# A minibinder against an archaeal acetate–CoA ligase subunit

The target is subunit beta of acetate–CoA ligase [ADP-forming] II, or one domain of it: MLPEYELLSYEDSRQLAAKYGLPLVKGRRFRTLDEAKKIIHEFKPPFVLKVIGPGVMHKTEKRLIALNLESLDEISVAMDKLMRNAKGMNVDGFLMQEQKAGVELIIGGKRDTAFGAVVLFGSGGIMAELYGDVAMRVAPLSRKDALDMISETKARAFFTERGFRGRRADEEHVIKLLMETSRLMLNEQRVMELDFNPVIADSREAVIVDARILV

The starting design is a 90-residue minibinder: MKEVTATIRESTYKGKPVKEIRLKSNLGEKEAEEFAKIAGGRFVIEEIDKEYILYVSILFSKLGLIASLLLAKQEIKKKIGDLEVHIKFE

Predicted complex (target, then binder):
């Protein structure tokens, strides 16, 4: 028997994450170019534009994301292209975000029948999803748990003094996100799974670009 | 070396879209069943030709499924020692 689950909306996900100090990258929803024109000045280029709607999963639908947008004109062109790519889908509109650069990471949470609340950490891209390069700990997380999770993955290379291939992040920002994710999972019993992917980290911050929260 | 191969694809179960995890292993029957039950948790589990198939909501993420499989790996390793788990997305 398959239980029924529901993904939280963008706004509900943002509000829940904010309750625990988990920062989503700045974003505003809109449907029309006129609406985009009214909000664009709140953002610093480059912009990211995403199609949003029921069942839209950006990891499998990269054709529903436009990157490196510098102007309203580019946003207009991107909106047309994305709507063509989304033909036949239930579309709620668009999400405008500031484009972040840095080390890509994944932070997750899972409510497991045997282990309870489990927190997950991995490097972004193919390392976590194709190679299973993921560390796990049962909540609540200590600071040592968070440190150990980072060191257990190949992402650890980005947190050394040298960094890796010119990219470096400060582990303190990621430790904070891991521990707050632990607190969220413990206090929010209805959450079955959460997936912060990617988390973008550098020396100054770690921010959540995409959040999927399943209840 | 003992090993489990988990192949994950999108499929349909009783008219509903699902993620399907097919487990193939060289484990003994008891350990294979236990692996499937631990990894399957709240999932629908079927046994077909000594392979286990787990059906989960299409809404579960790849990361969550990887976590389920790795937790099962950890538990079975306690009983049999070394175990490799290979995860493939189709």
């Amino acid at each position: 028997m398959l239980p029924e689950y529901e993904l939280l909306s963008y706004e509900d996900s943002r509000q829940l994450a904010a309750k625990y100090g988990l920062p989503l990258v700045k974003g505003r929803r809109f449907r029309t170019l006129d609406e985009a024109k009214k909000i664009i000045h709140e953002f610093k280029p480059p912009f990211v534009l995403k199609v949003i709607g029921p069942g839209v999963m950006h990891k499998t639908e990269k054709r529903l994301i436009a990157l490196n947008l510098e102007s309203l004109d580019e946003i207009s062109v991107a909106m047309d292209k994305l709507m063509r790519n989304a033909k036949g889908m239930n579309v709620d509109g668009f999400l405008m975000q500031e484009q972040k650069a840095g080390v890509e990471l994944i932070i997750g949470g899972k409510r497991d029948t045997a282990f309870g609340a489990v927190v997950l950490f991995g490097s972004g891209g193919i390392m976590a999803e194709l190679y299973g390069d993921v560390a796990m700990r049962v909540a609540p997380l200590s600071r040592k748990d968070a440190l150990d999770m980072i060191s257990e993955t190949k992402a650890r290379a980005f947190f050394t003094e040298r960094g890796f291939r010119g990219r470096r992040a400060d582990e303190e920002h990621v430790i904070k996100l891991l521990m707050e994710t632990s607190r969220l999972m413990l206090n929010e019993q209805r959450v079955m799974e959460l997936d912060f992917n990617p988390v973008i980290a550098d020396s100054r911050e770690a921010v959540i670009v995409d959040a999927r929260i399943l209840v | 070396m003992k090993e489990v191969t988990a192949t994950i694809r999108e499929s349909t179960y009783k008219g509903k879209p699902v993620k399907e995890i097919r487990l193939k292993s060289n484990l003994g029957e008891k350990e294979a069943e236990e692996f499937a039950k631990i990894a399957g948790g709240r999932f629908v589990i079927e046994e077909i030709d000594k392979e286990y198939i787990l059906y989960v909501s299409i809404l579960f993420s790849k990361l969550g499924l990887i976590a389920s499989l790795l937790l099962a790996k950890q538990e079975i390793k306690k009983k049999i020692g070394d175990l490799e788990v290979h995860i493939k997305f189709e």

The binder's second helix lies across target strands bearing nonpolar I106, L120 and M136 and charged K110 and E193. The loop before that helix meets target Y5, D195 and L214. All structures and binding changes here are computed, not measured.

Changes are always in the binder. Each variant is built from and compared with the reference, the best design so far.

## Helix 2 and the loop before it

With G64→N in helix 2, the design is predicted to bind better. Glycine offers only a backbone hydrogen bond to target E193. Asparagine hydrogen-bonds to E193 and rests against both it and target K110, so a small amide appears to suit this charged patch. This variant becomes the reference.

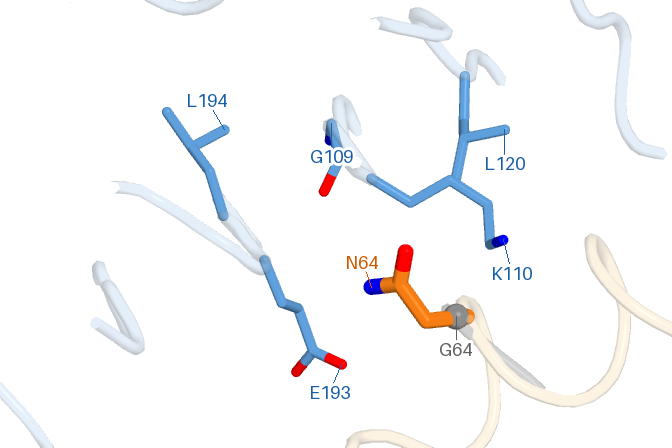
G64→N beside target K110 and E193, with the old residue gray, the new one orange and the target blue. Here and below, any dashes link polar atoms that lie close in one sampled model; some don't hold up in repeat predictions, and the text doesn't count them.

Pairing K16→V in strand 2 with S61→E in the loop gives a poorer predicted binder. Valine touches target L2, whereas lysine only grazes M1 and E4. Glutamate forms salt bridges with target K59 and R212, but gives up serine's side-chain hydrogen bond to E193 and brings negative charge near D195. Repulsion may outweigh the bridges, though neither change is tested alone.

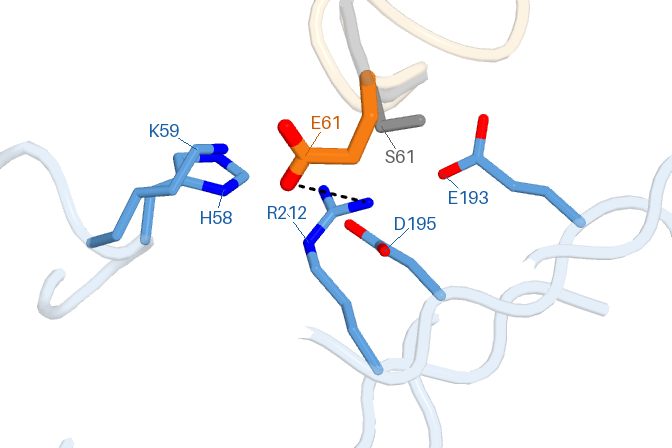
S61→E among target K59, E193, D195 and R212.

S57→K in strand 4, together with L71→N in helix 2, is predicted to bind far worse. In the reference, serine meets target Y5, and leucine lies against target F115 and M136. The variant cannot be placed reliably, so the loss of leucine's nonpolar contact is only one possible cause.

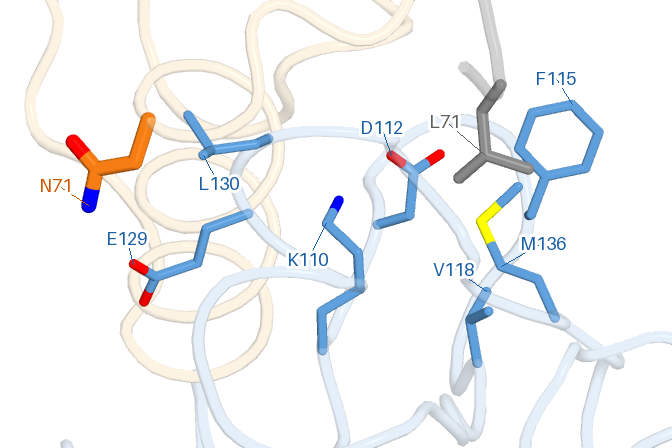
L71→N near target F115 and M136, with the variant overlaid on the reference pose.

## The helix face over the target strands

The helix changes L63→F and A67→G are together favored by the calculation. Phenylalanine keeps leucine's contacts with target I106, L120 and V134 and also reaches G108, F121, G122 and A128. Alanine sits against target K110 and L120, while glycine merely brushes L120 and M136. Nearby, binder N64 trades its hydrogen bond to E193 for bonds to the target backbone at G109 and L194, suggesting that the helix settles differently. Both changes enter the reference.

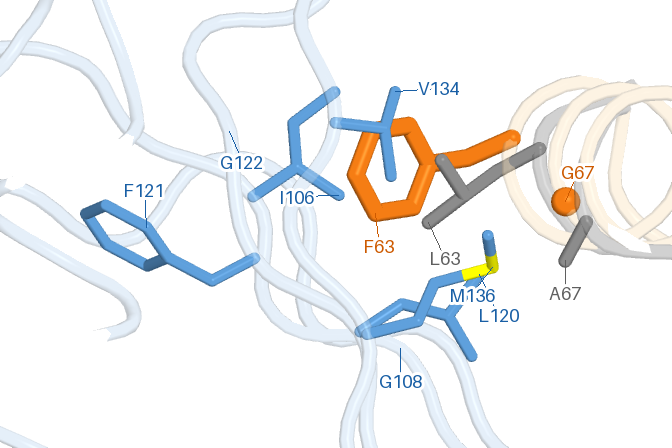
L63→F and A67→G over target I106, L120, V134 and M136.

A variant carrying N64→R and G67→I is expected to be a weaker binder. Arginine bonds to the backbone of target M192 instead of G109 and L194, and puts positive charge beside K110. Isoleucine adds contact with target G109, K110, V118 and L120. Repulsion, crowding or both could be responsible.

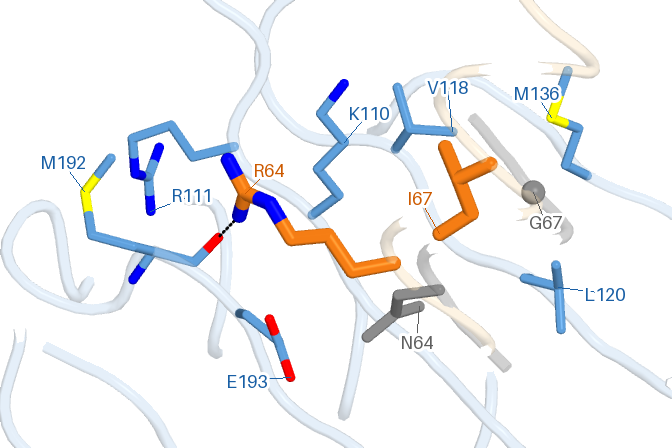
N64→R and G67→I near target K110, V118, L120 and M192.

The reversal F63→L leaves predicted binding about the same. Leucine touches only target I106, L120 and V134, while binder N64 returns from the target backbone to E193. Because G67 remains, the earlier gain seems to owe more to A67→G than to the ring. The reference keeps F63.

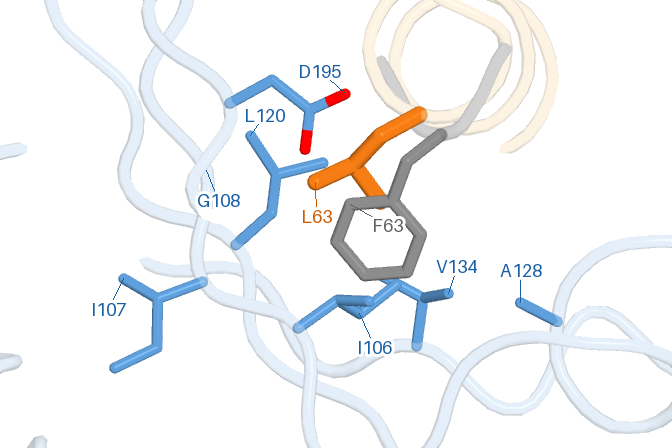
F63→L beside target I106, L120 and V134.

N64→A is strongly disfavored by the calculation. Alanine still touches target E193, but its methyl group cannot reproduce the hydrogen bonds to G109 and L194. Asparagine's value therefore probably lies in its polar amide.

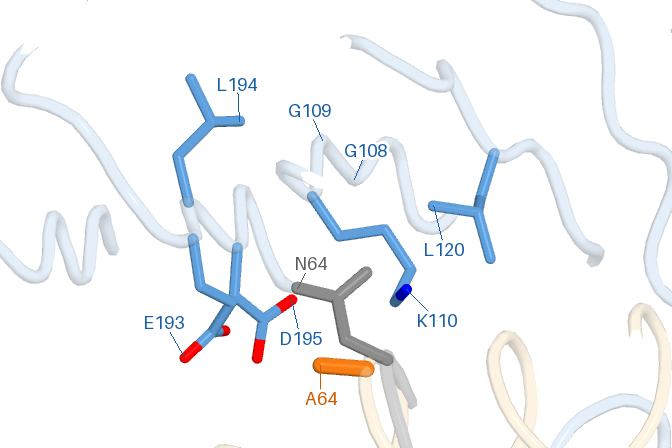
N64→A among target G109, E193 and L194.

## The rim and the polar patch

G41→E, in another loop, makes no appreciable difference to predicted binding. Glycine hardly reaches target T113, whereas glutamate hydrogen-bonds to its side chain and backbone. The new charge also lies near target D112, and binder R42 loses contact with T113, so gains and costs may cancel. The change is not kept.

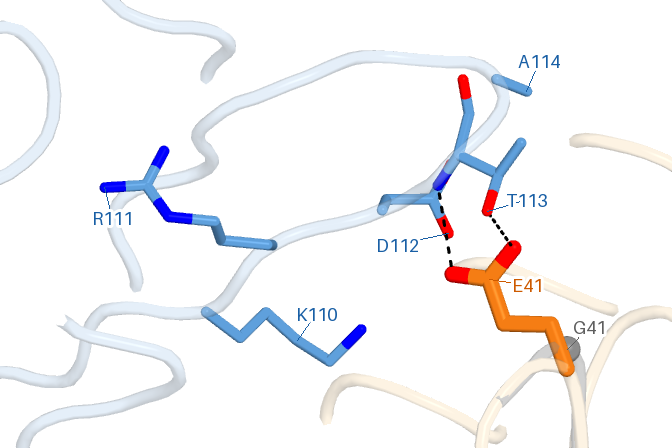
G41→E next to target D112 and T113.

Combining V44→Y in strand 3 with N64→W yields a design predicted to bind more weakly. Tyrosine meets target M1 instead of L2. Tryptophan leans on target K110 and E193 without asparagine's bonds to the backbone. That loss fits the alanine result, although the tyrosine may contribute.

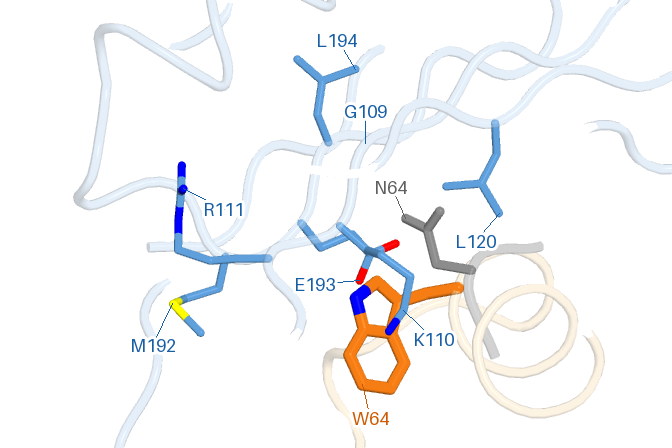
N64→W near target G109, K110, E193 and L194.

## The loop and the helix's nonpolar contacts

With F60→V in the loop before helix 2, the design is predicted to bind more tightly. Valine keeps the contacts with target Y5 and E193 but gives up L214. Binder S61 loses its backbone hydrogen bond to E193 and gains a bond to target D195, while binder N64 now bonds to E193 as well as G109 and L194. The smaller side chain may let these neighbors align better. V60 joins the reference.

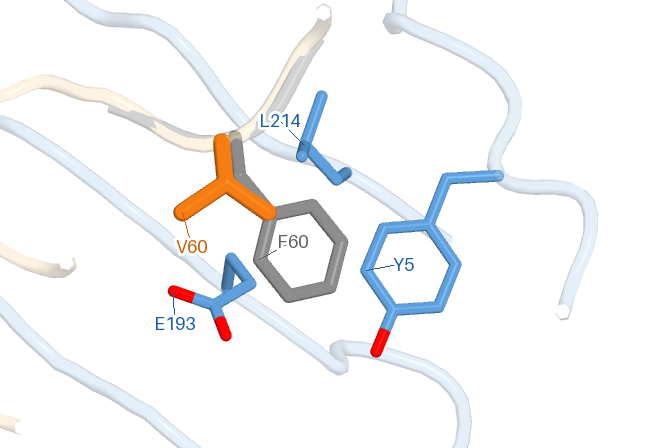
F60→V beside target Y5, E193 and L214.

F63→W makes a far poorer predicted binder. Tryptophan retains most of phenylalanine's contacts, losing target G108 and reaching D195. Meanwhile, binder K62 loses its salt bridge to target E129, and N64 its bond to G109. The larger ring plausibly nudges the helix out of position.

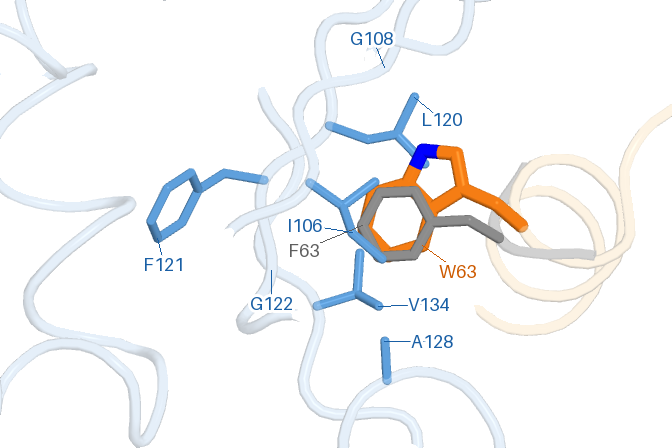
F63→W among target I106, G108, L120 and V134.

Farther along the helix, L70→Y is predicted to bind worse. Leucine touches target G132 and V134, but tyrosine touches only G132. A branched aliphatic side chain seems to fit against V134 better than a long, flat phenol.

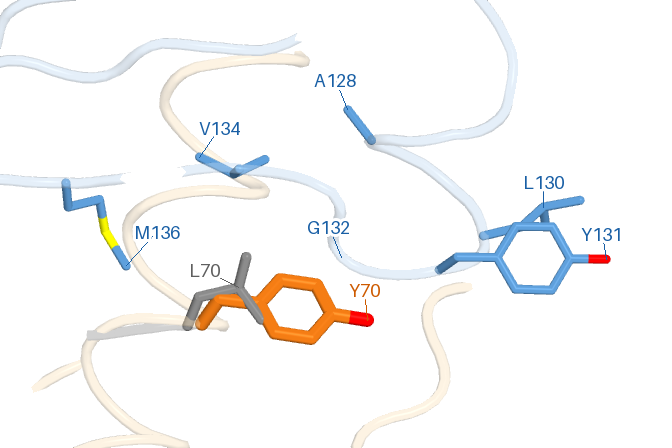
L70→Y near target G132 and V134.

The loop variant S61→N is expected to be a much weaker binder. Both residues touch and hydrogen-bond to target D195, so the local contacts do not explain the result. The salt bridge from binder K62 to target E129 disappears, which may signal a shift caused by the extra bulk.

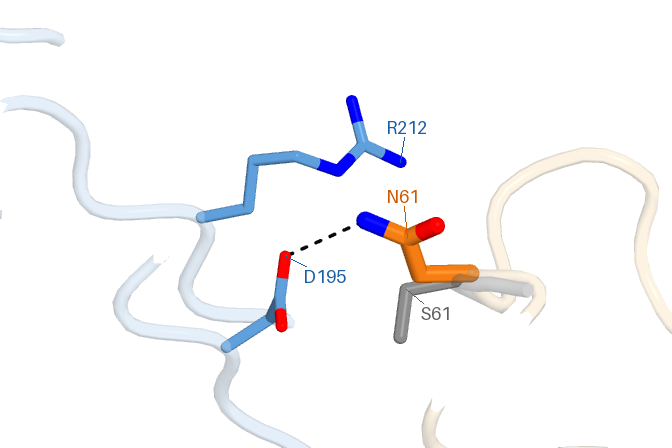
S61→N beside target D195 and R212.

F63→L, now made with V60 present, is disfavored by the calculation. Leucine again loses target G108, F121, G122 and A128. This time binder S61 also loses its bond to D195, and binder F43 its contacts with target P3 and Y5. Since the same change is neutral alongside F60, the ring's worth apparently depends on the neighboring loop.

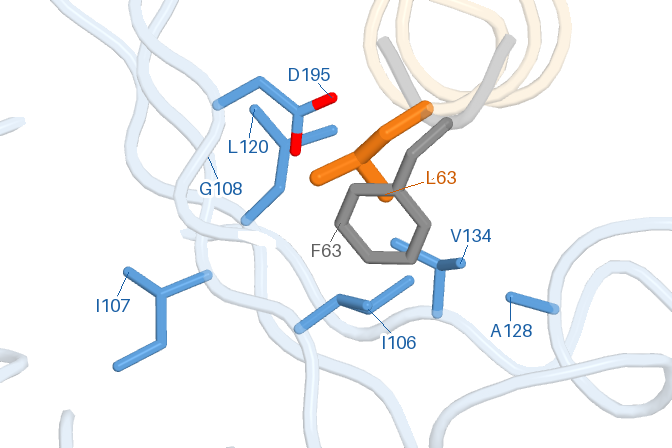
F63→L near target I106, G108, L120, A128 and V134.

With F63→K, the design is predicted to bind far more weakly. No dependable bound arrangement emerges, so lysine's contacts are unknown. Phenylalanine sits among target I106, L120 and V134, where burying a charge would probably be costly.

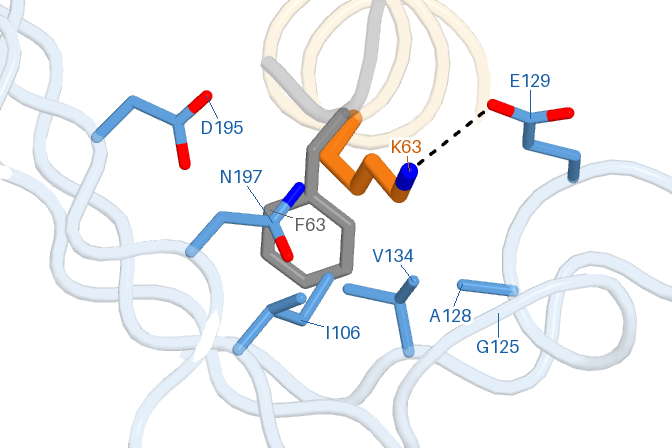
F63→K with target I106, A128, E129 and V134.

## What the site asks of a binder

The best design overall carries F60→V, L63→F, G64→N and A67→G, and is predicted to bind far better than the start, with a confidently modelled interface.

Its sequence is: MKEVTATIRESTYKGKPVKEIRLKSNLGEKEAEEFAKIAGGRFVIEEIDKEYILYVSILVSKFNLIGSLLLAKQEIKKKIGDLEVHIKFE

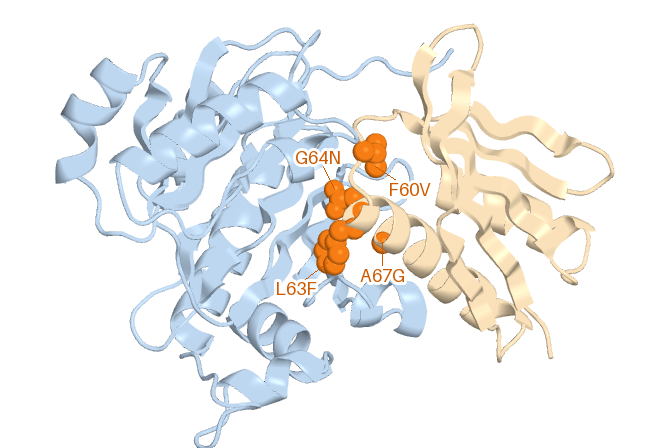
The final complex, with the target pale blue, the binder pale orange and side chains that differ from the start as orange spheres.

The predictions favor an interface carried by helix 2 and the loop before it, with nonpolar contact next to well-placed hydrogen bonds. At binder position 63, they favor phenylalanine against target I106, L120 and V134. Leucine matches it only with F60 present, and tryptophan and lysine fare far worse. At 64, they favor asparagine, whose amide reaches target G109, E193 and L194. Alanine is strongly disfavored there, and arginine and tryptophan also do worse, though each is tested only with another change.

Around this pair, the calculation prefers compact binder residues: valine at 60, serine at 61 facing target D195, and probably glycine at 67. Leucine is preferred to tyrosine at 70, and L71 seems worth keeping against target F115 and M136. The results suggest avoiding extra bulk at these positions, charge in the nonpolar patch, and possibly like charges beside target K110 and D195. Added contacts alone do not ensure better predicted binding, and each side chain is best judged together with its effect on its neighbors.